# Side-chain swaps in a nanobody designed against CheD

The starting design is a nanobody (VHH) that sits against a helical face and an adjoining loop of its target, the probable chemoreceptor glutamine deamidase CheD from Priestia. The structures and binding outcomes described here are computational predictions rather than experimental measurements.

Target sequence: MGFVRAPSCIYTVGLGSCVGVVIYDQKEKMAAMAHVMLPYAEKSGDRKFNRAKYADTAVYALCETLLQNGGKLENFRAKIAGGAQMFQHYSTEHDMRIGPRNIEALKRFLQEVNVPLLSKDVGGRRGRTIKFDPVSEVLFIRSINTNVREI

Starting design: QVQLVESGGGLVQPGGSLRLSCAASGFAIDKHAMTWVRQAPGKGPEWIATIFAIGYKLYDDSTKGRFTISRDNAKNTLYLQMTSLKPEDTALYYCAKEGYPDNDDLEARLDYRGPGTQVTVSS

Numbering runs sequentially along each chain, without an antibody scheme. The binder's CDR1 hydrogen-bonds to target E64 and Q68, while CDR2 lies over the helix bearing Y60. CDR3 meets target M1 and the stretch from F49 to R51. Each step alters the parent sequence, meaning the best design so far.

## 1. F52R

F52R, in CDR2, is strongly disfavored by the calculation. The parent's phenylalanine rests against target R51, T57 and Y60, whereas the variant cannot be placed reliably. Trading an aromatic ring for a positive charge beside R51 probably costs packing and adds repulsion.

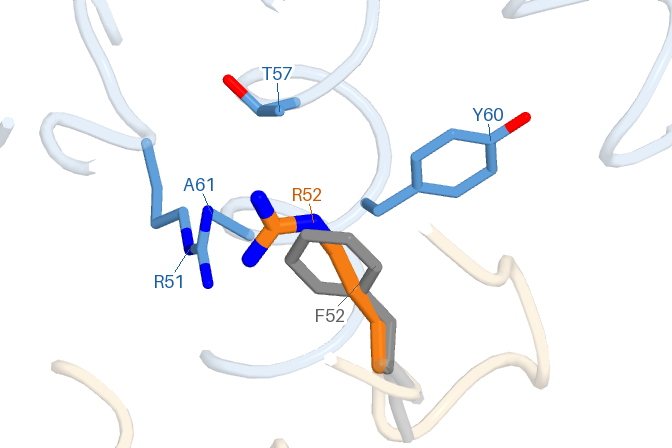
F52R overlaid on the parent's pose, with the old side chain gray, the new one orange, and target R51, T57, Y60 and A61 blue. Throughout, dashed lines are the polar contacts of just the one model drawn; the text goes by what most predictions agree on, which may be fewer bonds.

## 2. D102M+R109Y

The CDR3 variant D102M+R109Y is a much poorer predicted binder. In the parent, D102 hydrogen-bonds to target M1 and N50, while R109 bonds to the backbone of target F49 and lies against R51. No dependable binding geometry emerges, and the effects of the swaps cannot be separated.

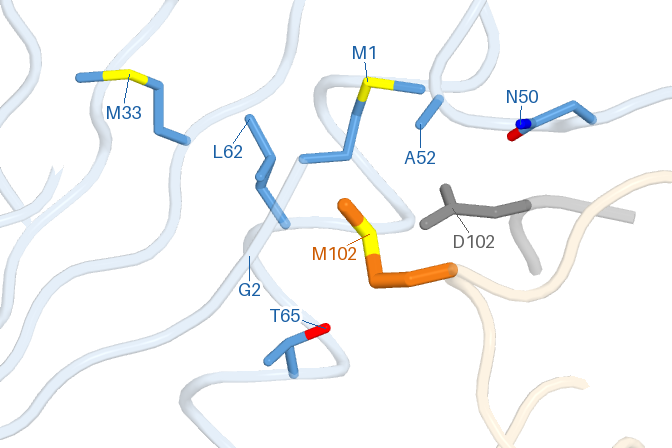
D102M with nearby target residues including M1, N50 and A52.

## 3. R109A

The calculation strongly disfavors R109A. Alanine removes a positive charge near target R51, but also gives up arginine's hydrogen bond and packing at target F49. The variant's position is uncertain, and relieving the repulsion is apparently not enough by itself.

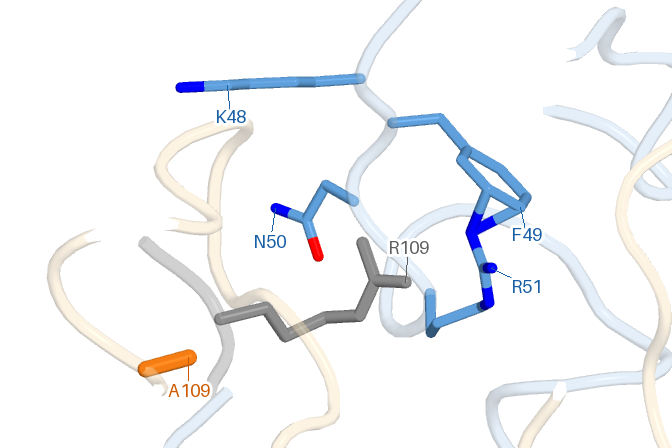
R109A beside target K48, F49, N50 and R51.

## 4. P101S

P101S, in CDR3, gives a poorer predicted binder. Proline nestles against target M1 and R51 and shares a backbone hydrogen bond with the latter. The serine variant has no well-defined placement, perhaps because proline's ring both shapes the loop and supplies nonpolar surface.

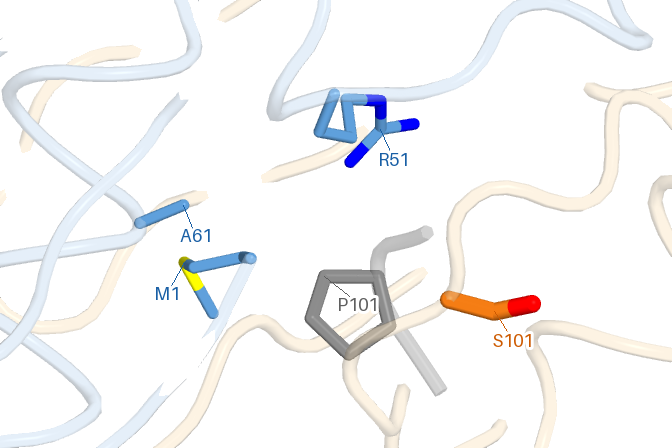
P101S near target M1, R51 and A61.

## 5. N103A+R109W

N103A+R109W is disfavored by the calculation. Binder N103 only grazes target F49 and N50, so the more substantial contacts at stake belong to R109. Tryptophan may fit that space badly, but without a trustworthy model of the complex, neither swap can be blamed.

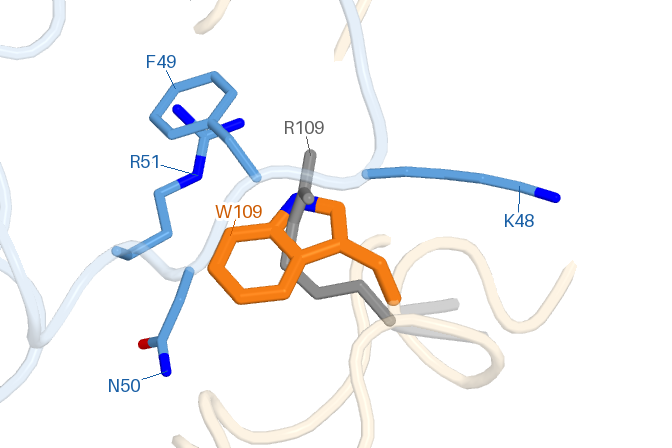
R109W alongside target K48, F49, N50 and R51.

## 6. K31I+R109S

K31I+R109S is a much better predicted binder and becomes the parent sequence. In CDR1, I31 keeps the backbone hydrogen bond to target Q68 and adds packing against L67 and Q68. S109 makes no lasting contact, so the bond to target F49 disappears along with the like-charge pairing at R51.

Elsewhere, binder F52 reaches target E64, the backbone bond to E64 passes from binder A33 to A53, and binder Y56 bonds to target D56. Added nonpolar contact and reduced repulsion may both contribute, though neither swap is tested alone, and R109A cautions against crediting charge removal by itself.

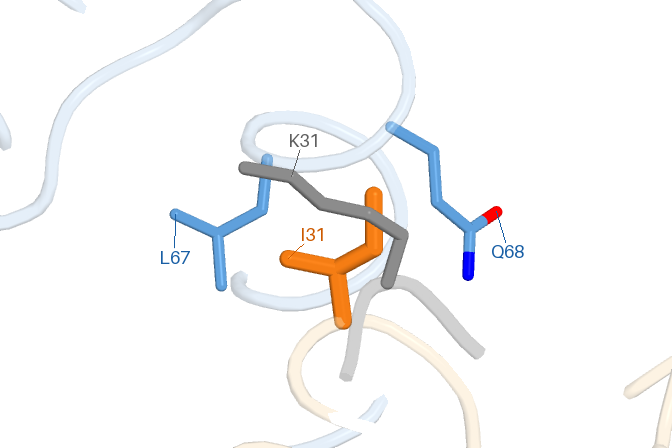
K31I next to target L67 and Q68.

## 7. D102I

D102I leaves predicted binding about the same and is not carried forward. Aspartate's backbone bonds to target N50, which isoleucine merely brushes. Binder P101 and D104 lose hydrogen bonds to target R51 and N50, respectively, but binder Y100 gains a bond and packing at target M1, and P101 reaches target A52. These changes plausibly cancel.

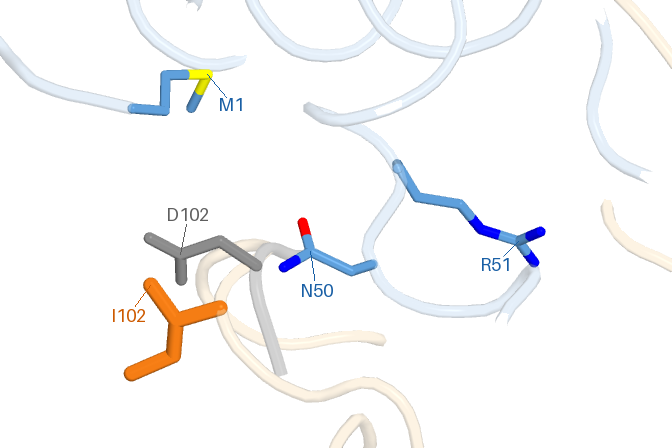
D102I with target M1, N50 and R51.

## 8. H32Y+P101L

With H32Y+P101L, the design is a poorer predicted binder. Tyrosine in CDR1 still touches target Q68 but lacks histidine's hydrogen bond. Leucine retains proline's contacts and adds target A61. Although binder A33 regains its bond to target E64, packing from I31 to target L67 and from F52 to E64 is lost, suggesting that the bulkier pair disturbs the fit along the helix.

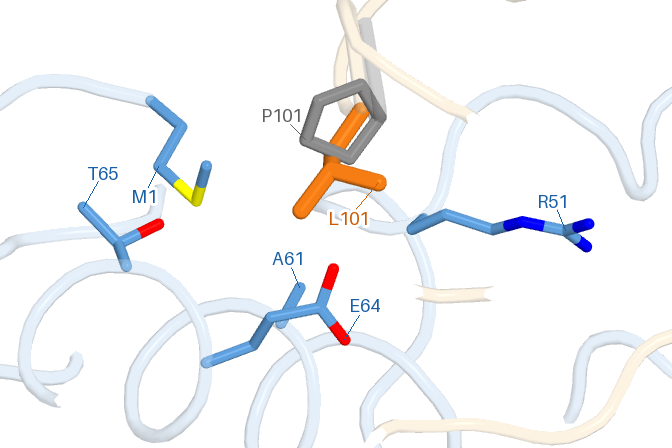
P101L among target M1, R51, A61, E64 and T65.

## 9. E98Y

E98Y, in CDR3, is heavily disfavored by the calculation. Glutamate forms a salt bridge with target R51 that neutral tyrosine cannot replace, and the variant finds no convincing position. The bridge appears to outweigh any cost of holding glutamate near target E64, though tyrosine's bulk may also matter.

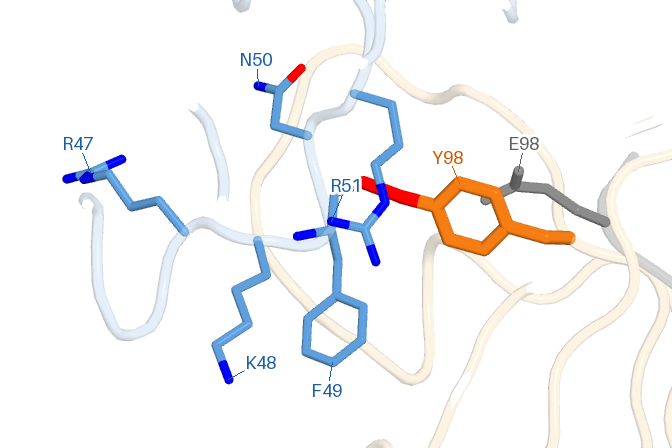
E98Y and the target stretch from R47 to R51.

## 10. F52T+L106F

F52T+L106F yields a far poorer predicted binder. Parent F52 spans target R51, T57, Y60 and E64, while L106 in CDR3 leans on target F49. Threonine is probably too small to stand in for the ring, but the variant's geometry is unresolved and L106F may share responsibility.

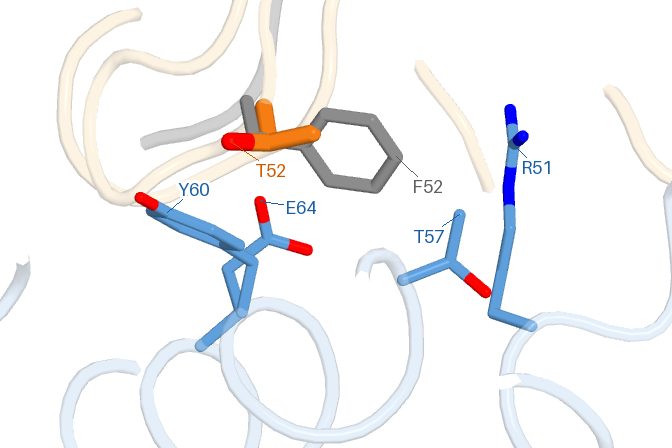
F52T overlaid on the parent's pose, with target R51, T57, Y60 and E64.

## 11. I31V+Y56L

The calculation strongly disfavors I31V+Y56L. The shorter valine keeps its hold on target Q68 but no longer reaches L67. In CDR2, leucine touches only target Y60, giving up tyrosine's hydrogen bond to target D56 and its packing there and on F109. A salt bridge from binder D104 to target K53 also disappears. Either swap could account for the decline.

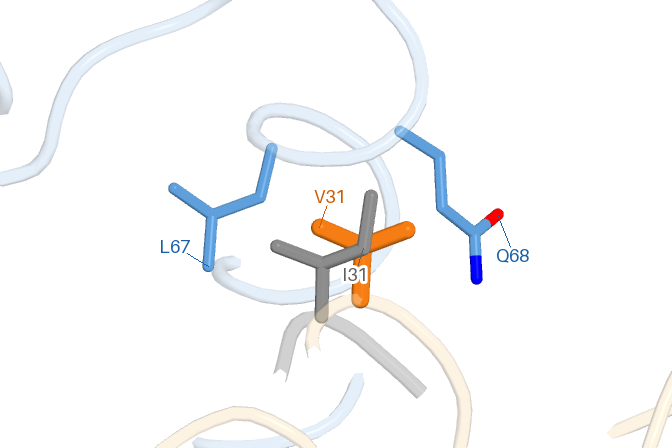
I31V beside target L67 and Q68.

## 12. A53Q+D102P

A53Q+D102P is a much poorer predicted binder. Parent A53, in CDR2, sits against target E64 and bonds to it through the backbone, as D102 does to target N50. Glutamine might crowd the helix and proline might distort CDR3, but there is no reliable structure to distinguish these possibilities.

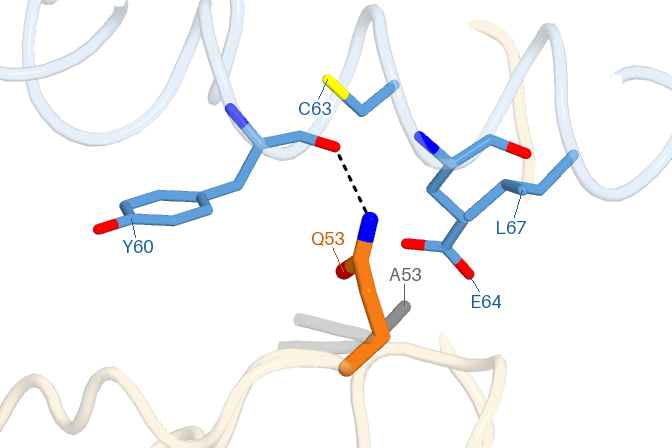
A53Q near target Y60, C63, E64 and L67.

## 13. T35Q

T35Q, at the end of CDR1, is sharply disfavored by the calculation. Threonine has no persistent target contact and the variant cannot be positioned with confidence, so contacts do not explain the result. The longer side chain may disrupt the nanobody's own packing.

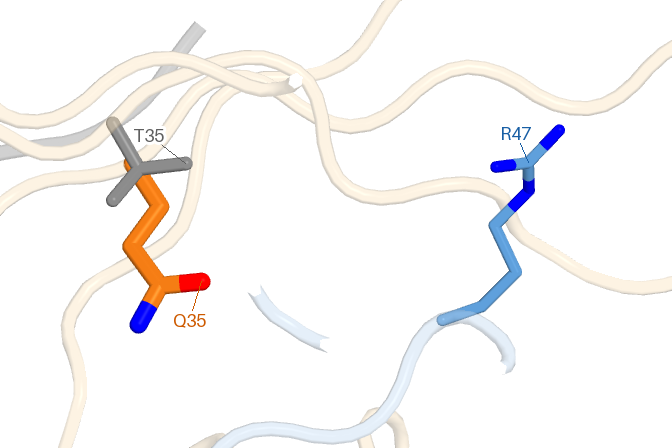
T35Q shown with target R47.

## 14. Y56I+P101Q

Combining the swaps in Y56I+P101Q gives a far poorer predicted binder. Isoleucine touches target Y60 and E112 but leaves D56 and F109. Glutamine keeps proline's contacts, adding target A61 and a backbone bond to A52. As in step 8, binder I31 and F52 lose some packing, and here the bond to target E64 moves from binder A53 back to A33. The additions seemingly fail to offset the losses.

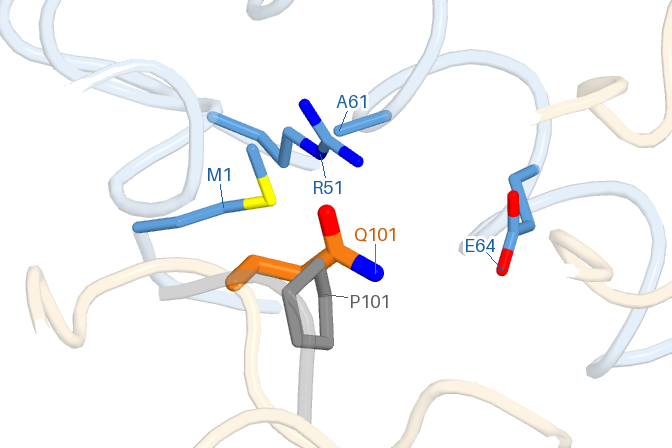
P101Q with target M1, R51, A61 and E64.

## 15. I54M+L106Q

I54M+L106Q is strongly disfavored by the calculation. Methionine in CDR2 meets the same target residues as isoleucine (Y60, C63, L73 and V113), whereas position 106 leaves target F49 for M1 and A52. The nanobody shifts: Y100 gains contacts, but P101 releases target R51 and D102 loses its bond to target N50. This pattern points toward the polar swap at 106, without isolating it.

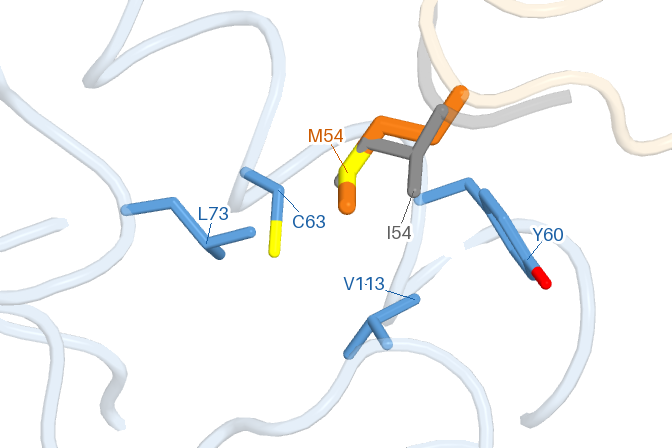
I54M among target Y60, C63, L73 and V113.

## 16. Y56R

Y56R is favored by the calculation and enters the parent sequence. Like tyrosine, arginine lies against target Y60 and F109, but it forms a salt bridge with target D56 and hydrogen-bonds to that residue's backbone. A long nonpolar stem with a charged tip seems well matched to an acid flanked by aromatic rings.

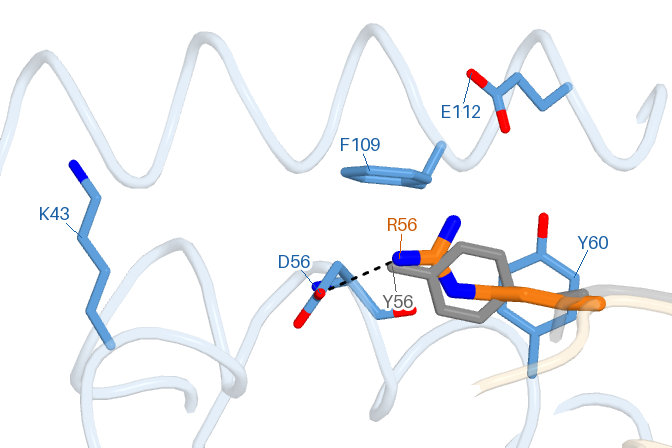
Y56R near target K43, D56, Y60, F109 and E112.

## 17. R56W

R56W makes a much poorer predicted binder. Tryptophan covers target D56, T57 and Y60, but loses F109 and both the salt bridge and hydrogen bond to D56. A new backbone bond from binder P101 to target A52 does not compensate. Together with the leucine and isoleucine variants, this suggests that position 56 needs a polar link to target D56.

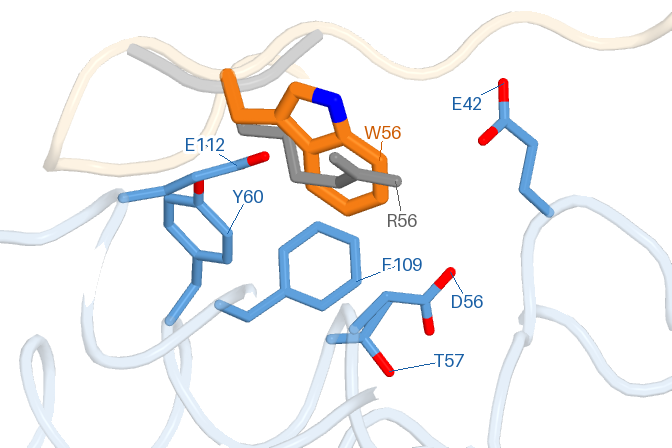
R56W with target residues including D56, T57, Y60 and F109.

## 18. I54L

I54L is favored by the calculation, and the swap is kept. Leucine preserves contact with target Y60, C63 and V113 and adds L73, which isoleucine misses in this parent. Both isoleucine and methionine touch L73 in step 15, so that contact may not be the whole explanation. Leucine's branching may simply fit this hydrophobic patch more closely.

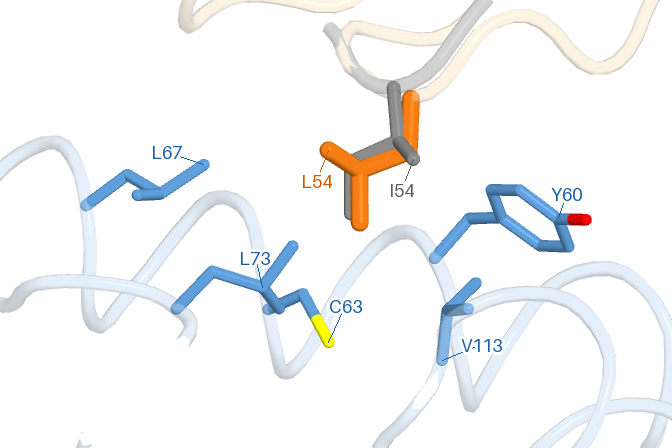
I54L among target Y60, C63, L67, L73 and V113.

## Final design and target preferences

The best design carries K31I+I54L+Y56R+R109S. It is a far better predicted binder than the start, with a confidently modelled interface.

Final sequence: QVQLVESGGGLVQPGGSLRLSCAASGFAIDIHAMTWVRQAPGKGPEWIATIFALGRKLYDDSTKGRFTISRDNAKNTLYLQMTSLKPEDTALYYCAKEGYPDNDDLEASLDYRGPGTQVTVSS

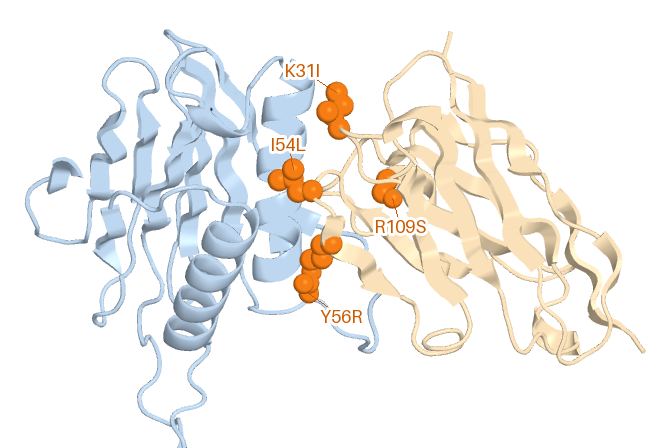
The final complex, with the target pale blue, the binder pale orange, and side chains that differ from the start as orange spheres.

Along the target's helices, the predictions favor well-fitted nonpolar side chains: binder I31 against L67, L54 in the patch formed by Y60, C63, L73 and V113, aromatic F52 across R51 and Y60, and small A53 beside E64. They also favor specific polar partners, with binder H32 bonding to target Q68 and salt bridges joining binder R56 to target D56 and binder E98 to target R51.

Near the target loop, the preferred design keeps P101 against target M1 and R51, and W47 and L106 against target F49. Binder position 102 tolerates isoleucine, while serine at 109 is supported only in combination with I31.

The calculations argue against a positive charge at binder position 52, glutamine at 35, and side chains at 56 or 98 that abandon their polar partners. Every variant replacing P101 is also disfavored, even when the new side chain touches more of the target.